Biochemist: The target is an MmcQ/YjbR family DNA-binding protein from Pandoraea.

Target sequence: MPSTIRNSLVWVFDAFEHDESYLRKRMFGAEAAYVNGRQCLAVIDRDAPWDGLLVCTSHEHHASLMAEMPVLRPHPVLGKWLYMPQSEDTFEAVASRLTALVLAGDPRIGIEPKPRKPRKAANERVRRG

Starting minibinder: HLSEKELDKLFDKVIDRIDREAENDEDAGERFERSAKKFKKLGVSEKMRMKFFSKFMKKFFNQ

Co-folded model of the target and the binder:
Amino acid sequence: MPSTIRNSLVWVFDAFEHDESYLRKRMFGAEAAYVNGRQCLAVIDRDAPWDGLLVCTSHEHHASLMAEMPVLRPHPVLGKWLYMPQSEDTFEAVASRLTALVLAGDPRIGIEPKPRKPRKAANERVRRG
Amino acid sequence: HLSEKELDKLFDKVIDRIDREAENDEDAGERFERSAKKFKKLGVSEKMRMKFFSKFMKKFFNQ
């Protein structure tokens, strides 16, 4: 019997444990997985809509991913991400399918993260103008 | 007691301050959690506290 439920969804990333490019980052109560330098999936264990699995993707891939996995839906706050609450009956099966797609290099999943703030070099154009 | 509109503006101000002052993502998360605890002690509803979290995540996670 589990005695604590603190992001009980990290098991989703067990599929990545033997991939040498896999990194996991704790982010604000979520756990995010990076494979080959791309942010691919995140799991979070709060209240809806922050309770389940988030798929890092772009709007152009929503239709095809949702056609293959109809339980996925655009996240109501992070609109580029797809989302599946952990209460879905097929959660485990769909989570396993998503990790398999990531390991296979599916181009629809994973975005190279960009710096959150402008750096000194990025602001040099403002100084010239 | 602040209205939901006033809380919404306050949430934006707090999140902007975290963005300016935090050294990294871990520090930003710690600053967010301290603020969230203060709002809970002040009686801010669960609905509004979830809105605060969602605004924070939109700012810091969706990159």

All structures and effects on binding here are computed, not measured. What happens when binder Arg20 goes to Glu and Phe53 to Ala?

Structural biologist: Predicted affinity falls. Phe53, on binder helix 3, rests against the target's Ile44, Arg46 and Trp50, and alanine loses those contacts. The missing ring probably matters more than position 20, which is peripheral.

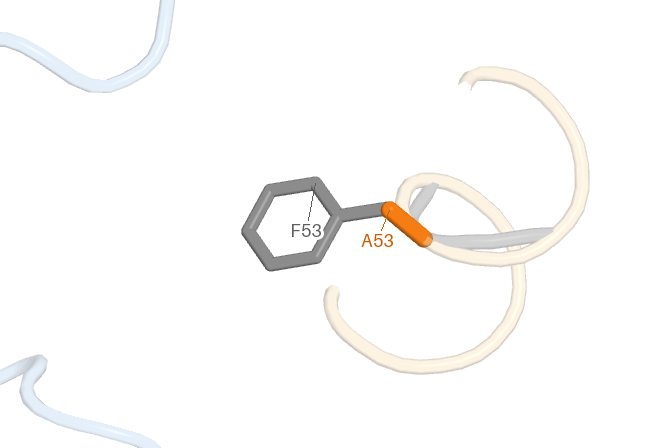
Phe53 to Ala, with the old binder overlaid on the new pose: old side chain gray, new orange, and no target residue (otherwise blue) close enough to draw. Each close-up shows one of several predicted models, with close polar atoms joined by dashes; the discussion ignores those that don't recur across predictions.

Biochemist: What about Asn24 to Lys, Glu33 to Lys, Phe53 to Glu and Lys58 to Glu?

Structural biologist: A predicted loss, with no reliable pose. Binder Glu33 normally pairs with target Arg46, so lysine could be repelled, while glutamate seems a poor substitute for the ring at 53.

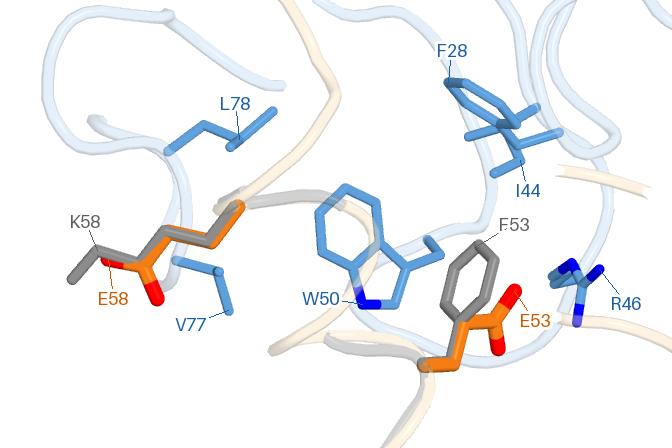
Phe53 to Glu and Lys58 to Glu, overlaid on the earlier pose near target Arg46, Trp50 and Val77.

Biochemist: And Arg20 to His, Met50 to Leu, Met57 to Trp and Phe61 to Leu?

Structural biologist: That set is predicted to be harmful. Both methionines originally lie against target Trp50, and Phe61 meets target Met27, Ala42, Leu78 and Trp81. The replacements there remain hydrophobic, so shape may matter, but the mutant's placement is uncertain.

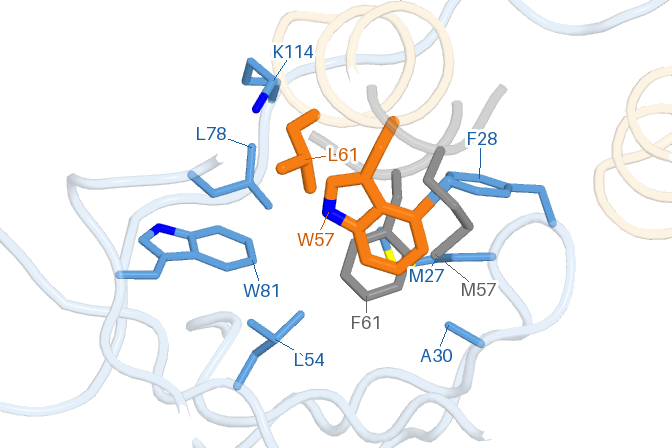
Met57 to Trp and Phe61 to Leu, with target Met27, Phe28, Leu78 and Trp81.

Biochemist: How do Asp19 to Ser, Glu33 to Pro, Phe56 to Arg and Phe60 to Leu fare?

Structural biologist: Predicted affinity is lower. The binder shifts, losing position 33's salt bridge to target Arg46 and position 56's contact with target Phe28. Ser19 reaches that ring and Leu60 meets target Met27, apparently without compensating. Proline may also disturb helix 2.

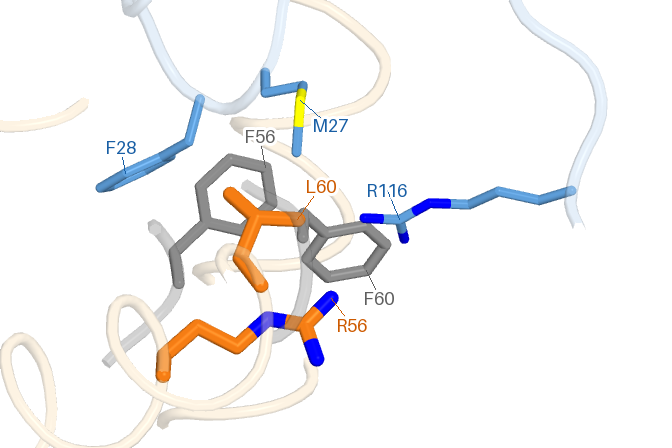
Phe60 to Leu and Phe56 to Arg, with target Met27, Phe28 and Arg116.

Biochemist: Phe53 to Asp with Met57 to Arg?

Structural biologist: Predicted affinity is about level, so the start remains the running best. Asp53 gives up most of the ring's contacts. Arg57 still leans on target Trp50 and adds a hydrogen bond to target Phe28's backbone, perhaps offsetting that despite the nearby positive charge of target Arg46.

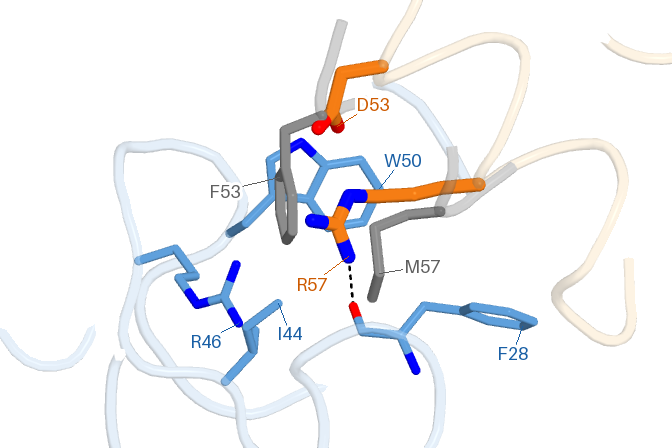
Met57 to Arg and Phe53 to Asp, with target Phe28, Ile44, Arg46 and Trp50.

Biochemist: Ser54 to Leu and Phe60 to Leu?

Structural biologist: The pair brings a predicted loss, and the pose is unresolved. Binder Ser54 sits against target Trp50 and Val77, hydrogen bonding to the tryptophan. Leucine's side chain cannot make that bond and may crowd the spot.

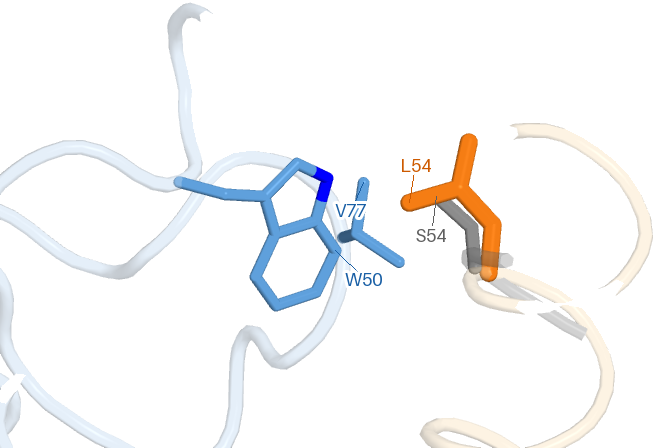
Ser54 to Leu, with target Trp50 and Val77.

Biochemist: What of Asp19 to Ser, Asn24 to Leu, Ser54 to Met and Phe60 to Gln?

Structural biologist: Predicted affinity falls. Again a larger residue replaces the serine at 54, and the Phe60 ring that lay against target Arg116 is gone. Without a trustworthy pose, either explanation is tentative.

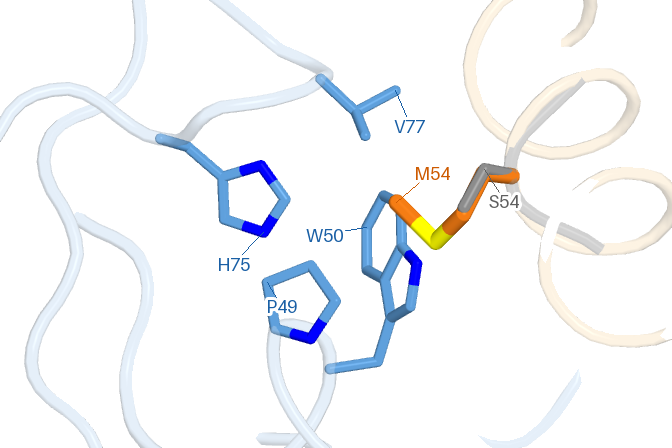
Ser54 to Met, overlaid on the earlier pose near target Pro49, Trp50, His75 and Val77.

Biochemist: Met57 to Leu and Phe61 to Ser?

Structural biologist: Together they are predicted to be harmful. The mutant cannot be placed reliably, but a small polar serine would presumably leave the hydrophobic patch around target Leu78 and Trp81 uncovered.

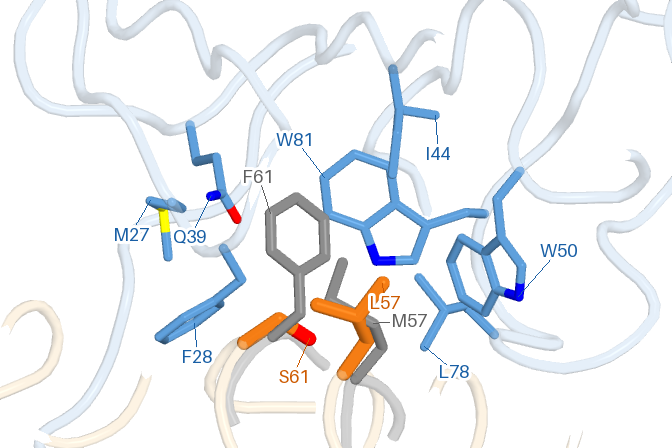
Phe61 to Ser and Met57 to Leu, overlaid on the earlier pose near target Met27, Trp50, Leu78 and Trp81.

Biochemist: And Asp19 to Ala, Asp25 to Gly, Glu33 to Asp and Ser54 to Leu?

Structural biologist: A large predicted loss, with no dependable pose. Glycine removes the charge that paired with target Lys25 and Arg116, the shorter Asp33 may struggle to reach target Arg46, and position 54 loses its hydroxyl. Their shares cannot be separated.

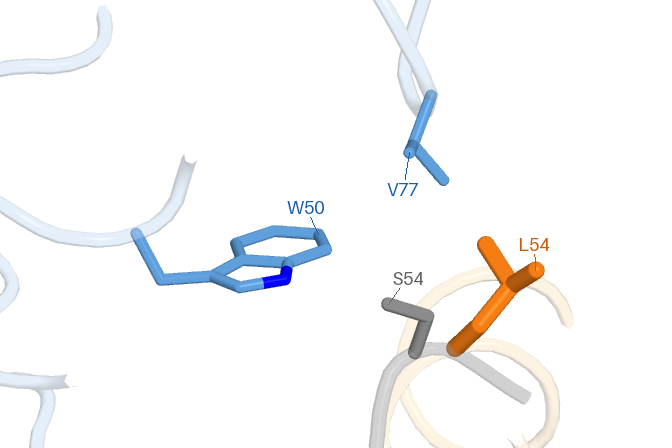
Ser54 to Leu, beside target Trp50 and Val77.

Biochemist: Met50 to Asn and Phe53 to Tyr?

Structural biologist: Predicted affinity rises sharply, and this mutant becomes the running best. Asn50 trades contact with target Trp50 for a hydrogen bond to target Ala48's backbone. Tyr53 keeps a ring against target Arg46 and Trp50 while bonding to target Phe28's backbone. Both plausibly satisfy exposed backbone groups, though neither mutation is tested alone.

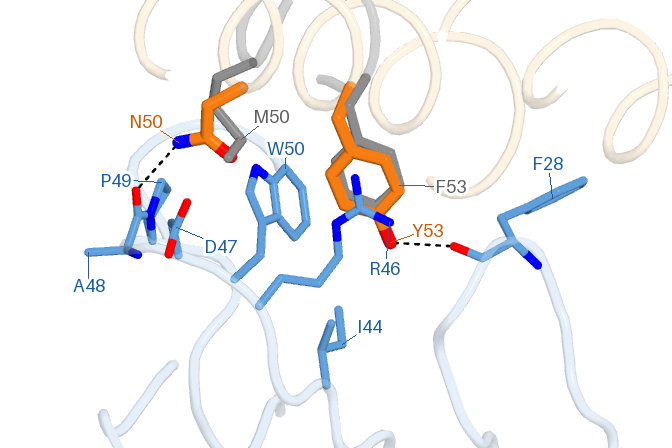
Phe53 to Tyr and Met50 to Asn, with target Phe28, Arg46, Ala48 and Trp50.

Biochemist: From there, Glu23 to Lys and Gly29 to Glu?

Structural biologist: They are predicted to be harmless, with no real gain, and are not kept. Glu29, on helix 2, lies against target Phe28 and bonds to the backbone of target Phe28 and Gly29, while loop residue 23 stays marginal. The contacts don't explain the flat result.

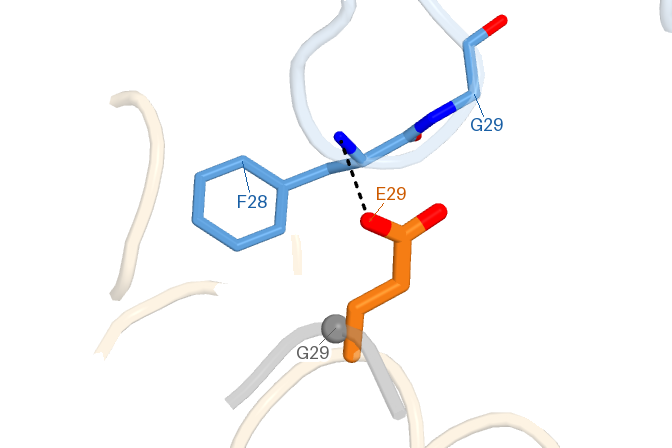
Binder Gly29 to Glu, with target Phe28 and Gly29.

Biochemist: Ala22 to Ser, Asp25 to Glu, Gly29 to Tyr and Tyr53 to Phe?

Structural biologist: Predicted affinity hardly moves, and the running best stands. Position 53 loses its backbone hydrogen bond, but Glu25 adds a salt bridge to target Lys25 and Tyr29 bonds to target Arg46. These effects may cancel.

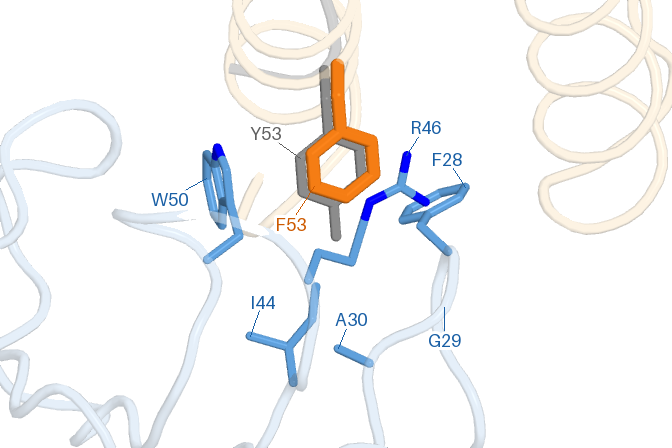
Tyr53 to Phe, with target Phe28, Ile44, Arg46 and Trp50.

Biochemist: How about Asp19 to Ala, Asn24 to Ser, Glu46 to Arg and Phe61 to Leu?

Structural biologist: A predicted gain, and all four carry forward. Binder Glu46, on helix 3, sat near the similarly charged target Asp47, and arginine turns that into a salt bridge. Leu61 keeps target Met27, Leu78 and Trp81 covered and adds target Phe28. Positions 19 and 24 make little contact. The charge reversal is an appealing explanation, but it is not isolated.

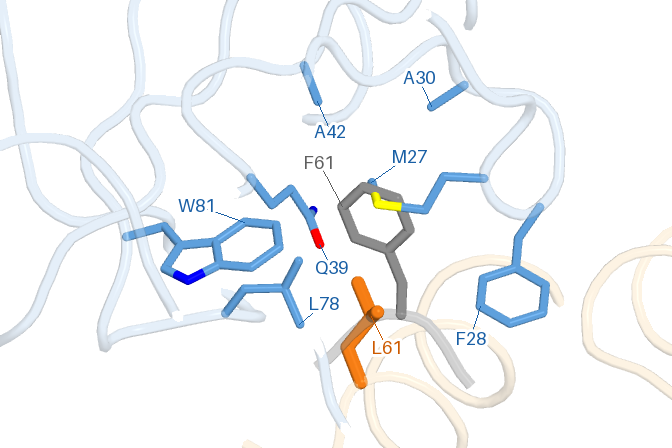
Phe61 to Leu, with target Met27, Phe28, Leu78 and Trp81.

Biochemist: Then binder Arg46 to Tyr, Leu61 to Ile, Asn62 to Thr and Gln63 to Ser?

Structural biologist: Predicted affinity is far lower. Tyr46 hydrogen bonds to target Asp47 but offers no opposite charge. Ile61 keeps the same partners, while Ser63 gives up glutamine's hold on target Leu78 and Lys80. The changes at 46 and 63 could both contribute.

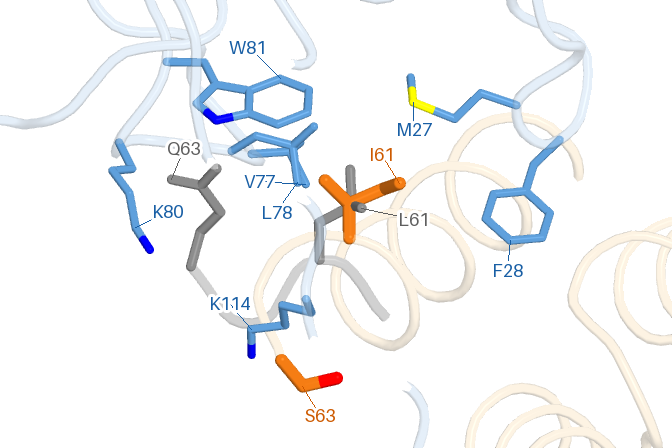
Leu61 to Ile and Gln63 to Ser, with target Leu78, Lys80, Trp81 and Lys114.

Biochemist: What if binder Arg46 to Tyr comes with Lys58 to Val?

Structural biologist: That is predicted to be very harmful. The salt bridge to target Asp47 again becomes a hydrogen bond, and the short Val58 only grazes target Val77, where lysine's long chain rested. The binder also shifts, and Leu61 leaves target Phe28.

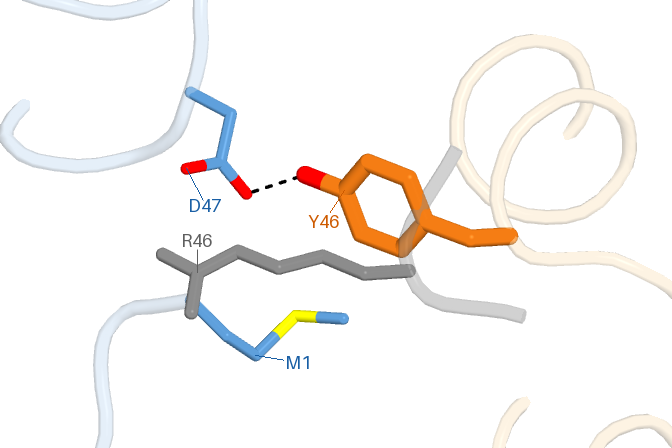
Binder Arg46 to Tyr, with target Met1 and Asp47.

Biochemist: Binder Arg46 to Lys and Tyr53 to Phe?

Structural biologist: Predicted affinity falls steeply. Lysine keeps the salt bridge to target Asp47 without arginine's snug contact, Phe53 cannot bond to target Phe28's backbone, and the pose moves. Tyr53 to Phe was tolerated in different company, so its cost may depend on context, or charge alone may be insufficient at 46.

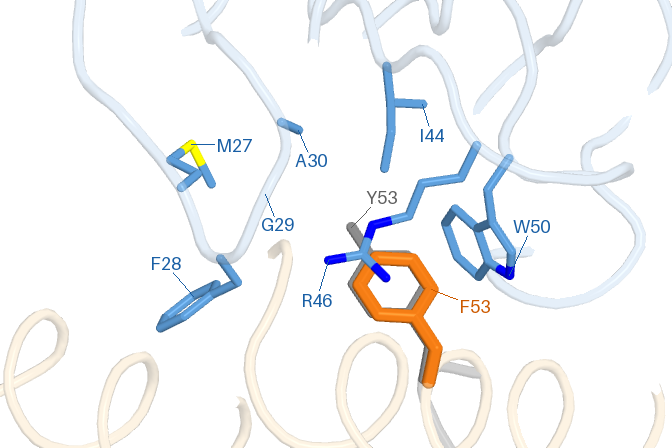
Tyr53 to Phe, among target Phe28, Ile44, Arg46 and Trp50.

Biochemist: Glu23 to Gln and Phe56 to Ser?

Structural biologist: This gives a large predicted loss. Position 23 only brushes target Arg119 either way, whereas Ser56 abandons target Phe28. Losing that contact between aromatic rings is the likelier cause, even though binder Phe32 now reaches the same target residue.

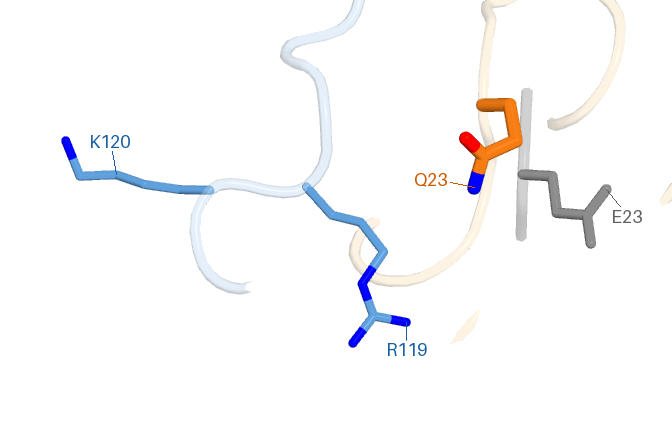
Glu23 to Gln, with target Arg119 and Lys120.

Biochemist: Binder Glu21 to Tyr and Arg46 to Met?

Structural biologist: Predicted affinity is lower. Position 21 scarcely engages the target, and the uncharged Met46 hardly meets target Asp47. That fits a preference for arginine here.

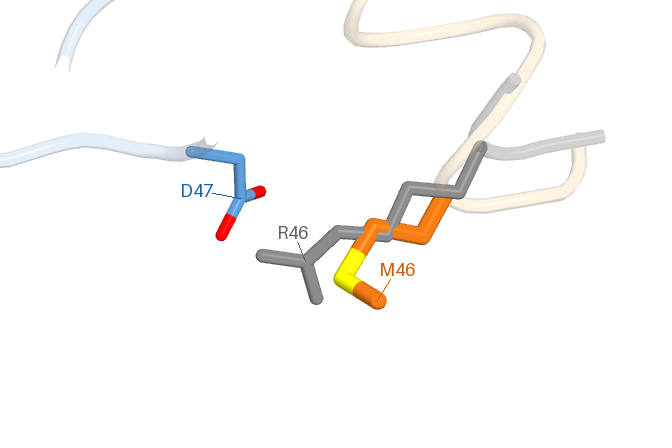
Binder Arg46 to Met, with target Asp47.

Biochemist: And binder Gly29 to Glu with Phe60 to Val?

Structural biologist: The pair is predicted to be helpful and is kept. Glu29 forms a salt bridge with target Arg26, lies against target Phe28 and bonds to target Gly29's backbone. The smaller Val60 retains contact with target Phe28, and binder Gln63 adds a bond to target Gly79's backbone. The earlier Glu29 mutant lacked that salt bridge and gained nothing, so its value may depend on Val60 or the other intervening mutations.

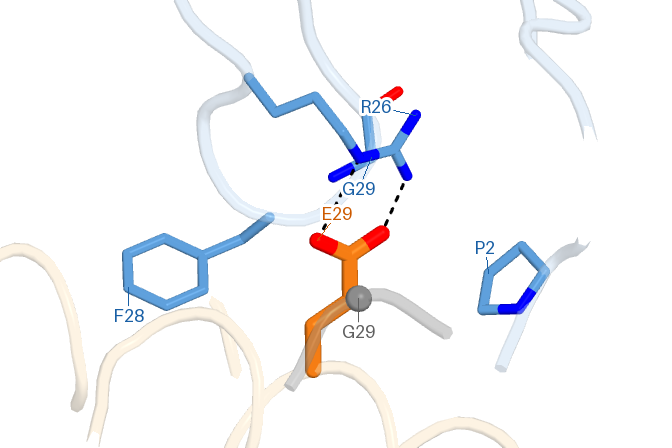
Binder Gly29 to Glu, with target Pro2, Arg26, Phe28 and Gly29.

Biochemist: Which design comes out best overall?

Structural biologist: That one, with predicted affinity far higher than at the start. It carries Asp19 to Ala, Asn24 to Ser, Gly29 to Glu, Glu46 to Arg, Met50 to Asn, Phe53 to Tyr, Phe60 to Val and Phe61 to Leu, and its interface is modelled with confidence.

Its sequence: HLSEKELDKLFDKVIDRIAREAESDEDAEERFERSAKKFKKLGVSRKMRNKFYSKFMKKVLNQ

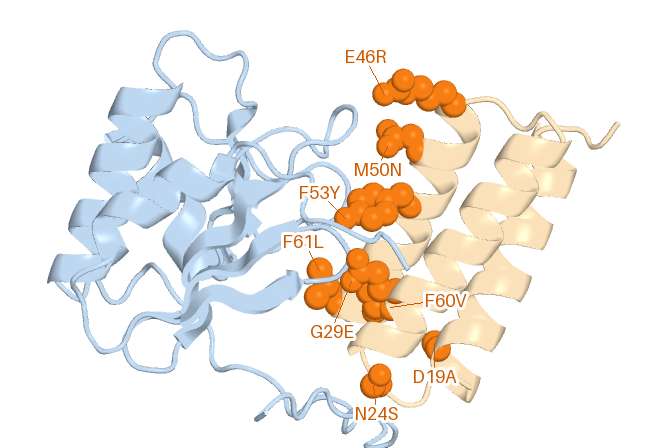
The whole final complex, with the target pale blue, the binder pale orange and side chains that differ from the start as orange spheres.

Biochemist: So what does this target want from a binder?

Structural biologist: The predictions favor an interface carried by helix 3. Binder Tyr53 supplies a ring against target Ile44, Arg46 and Trp50, plus a hydrogen bond to the target backbone, and a small polar Ser54 suits the spot beside target Trp50. Binder Phe56, Met57, Val60 and Leu61 gather around target Phe28, with Leu61 also covering target Met27, Leu78 and Trp81.

Around that core, they favor matched charges: binder Arg46 with target Asp47, binder Glu33 with target Arg46, and binder Glu29 with target Arg26. The amides of binder Asn50 and Gln63 suit the nearby target backbone.

They disfavor bulky residues at 54, serine at 56 or 61, replacing the binder's Arg46 or Glu33, and removing the ring at 53 without a compensating contact. Since every mutant combines mutations, each single-position preference remains an inference.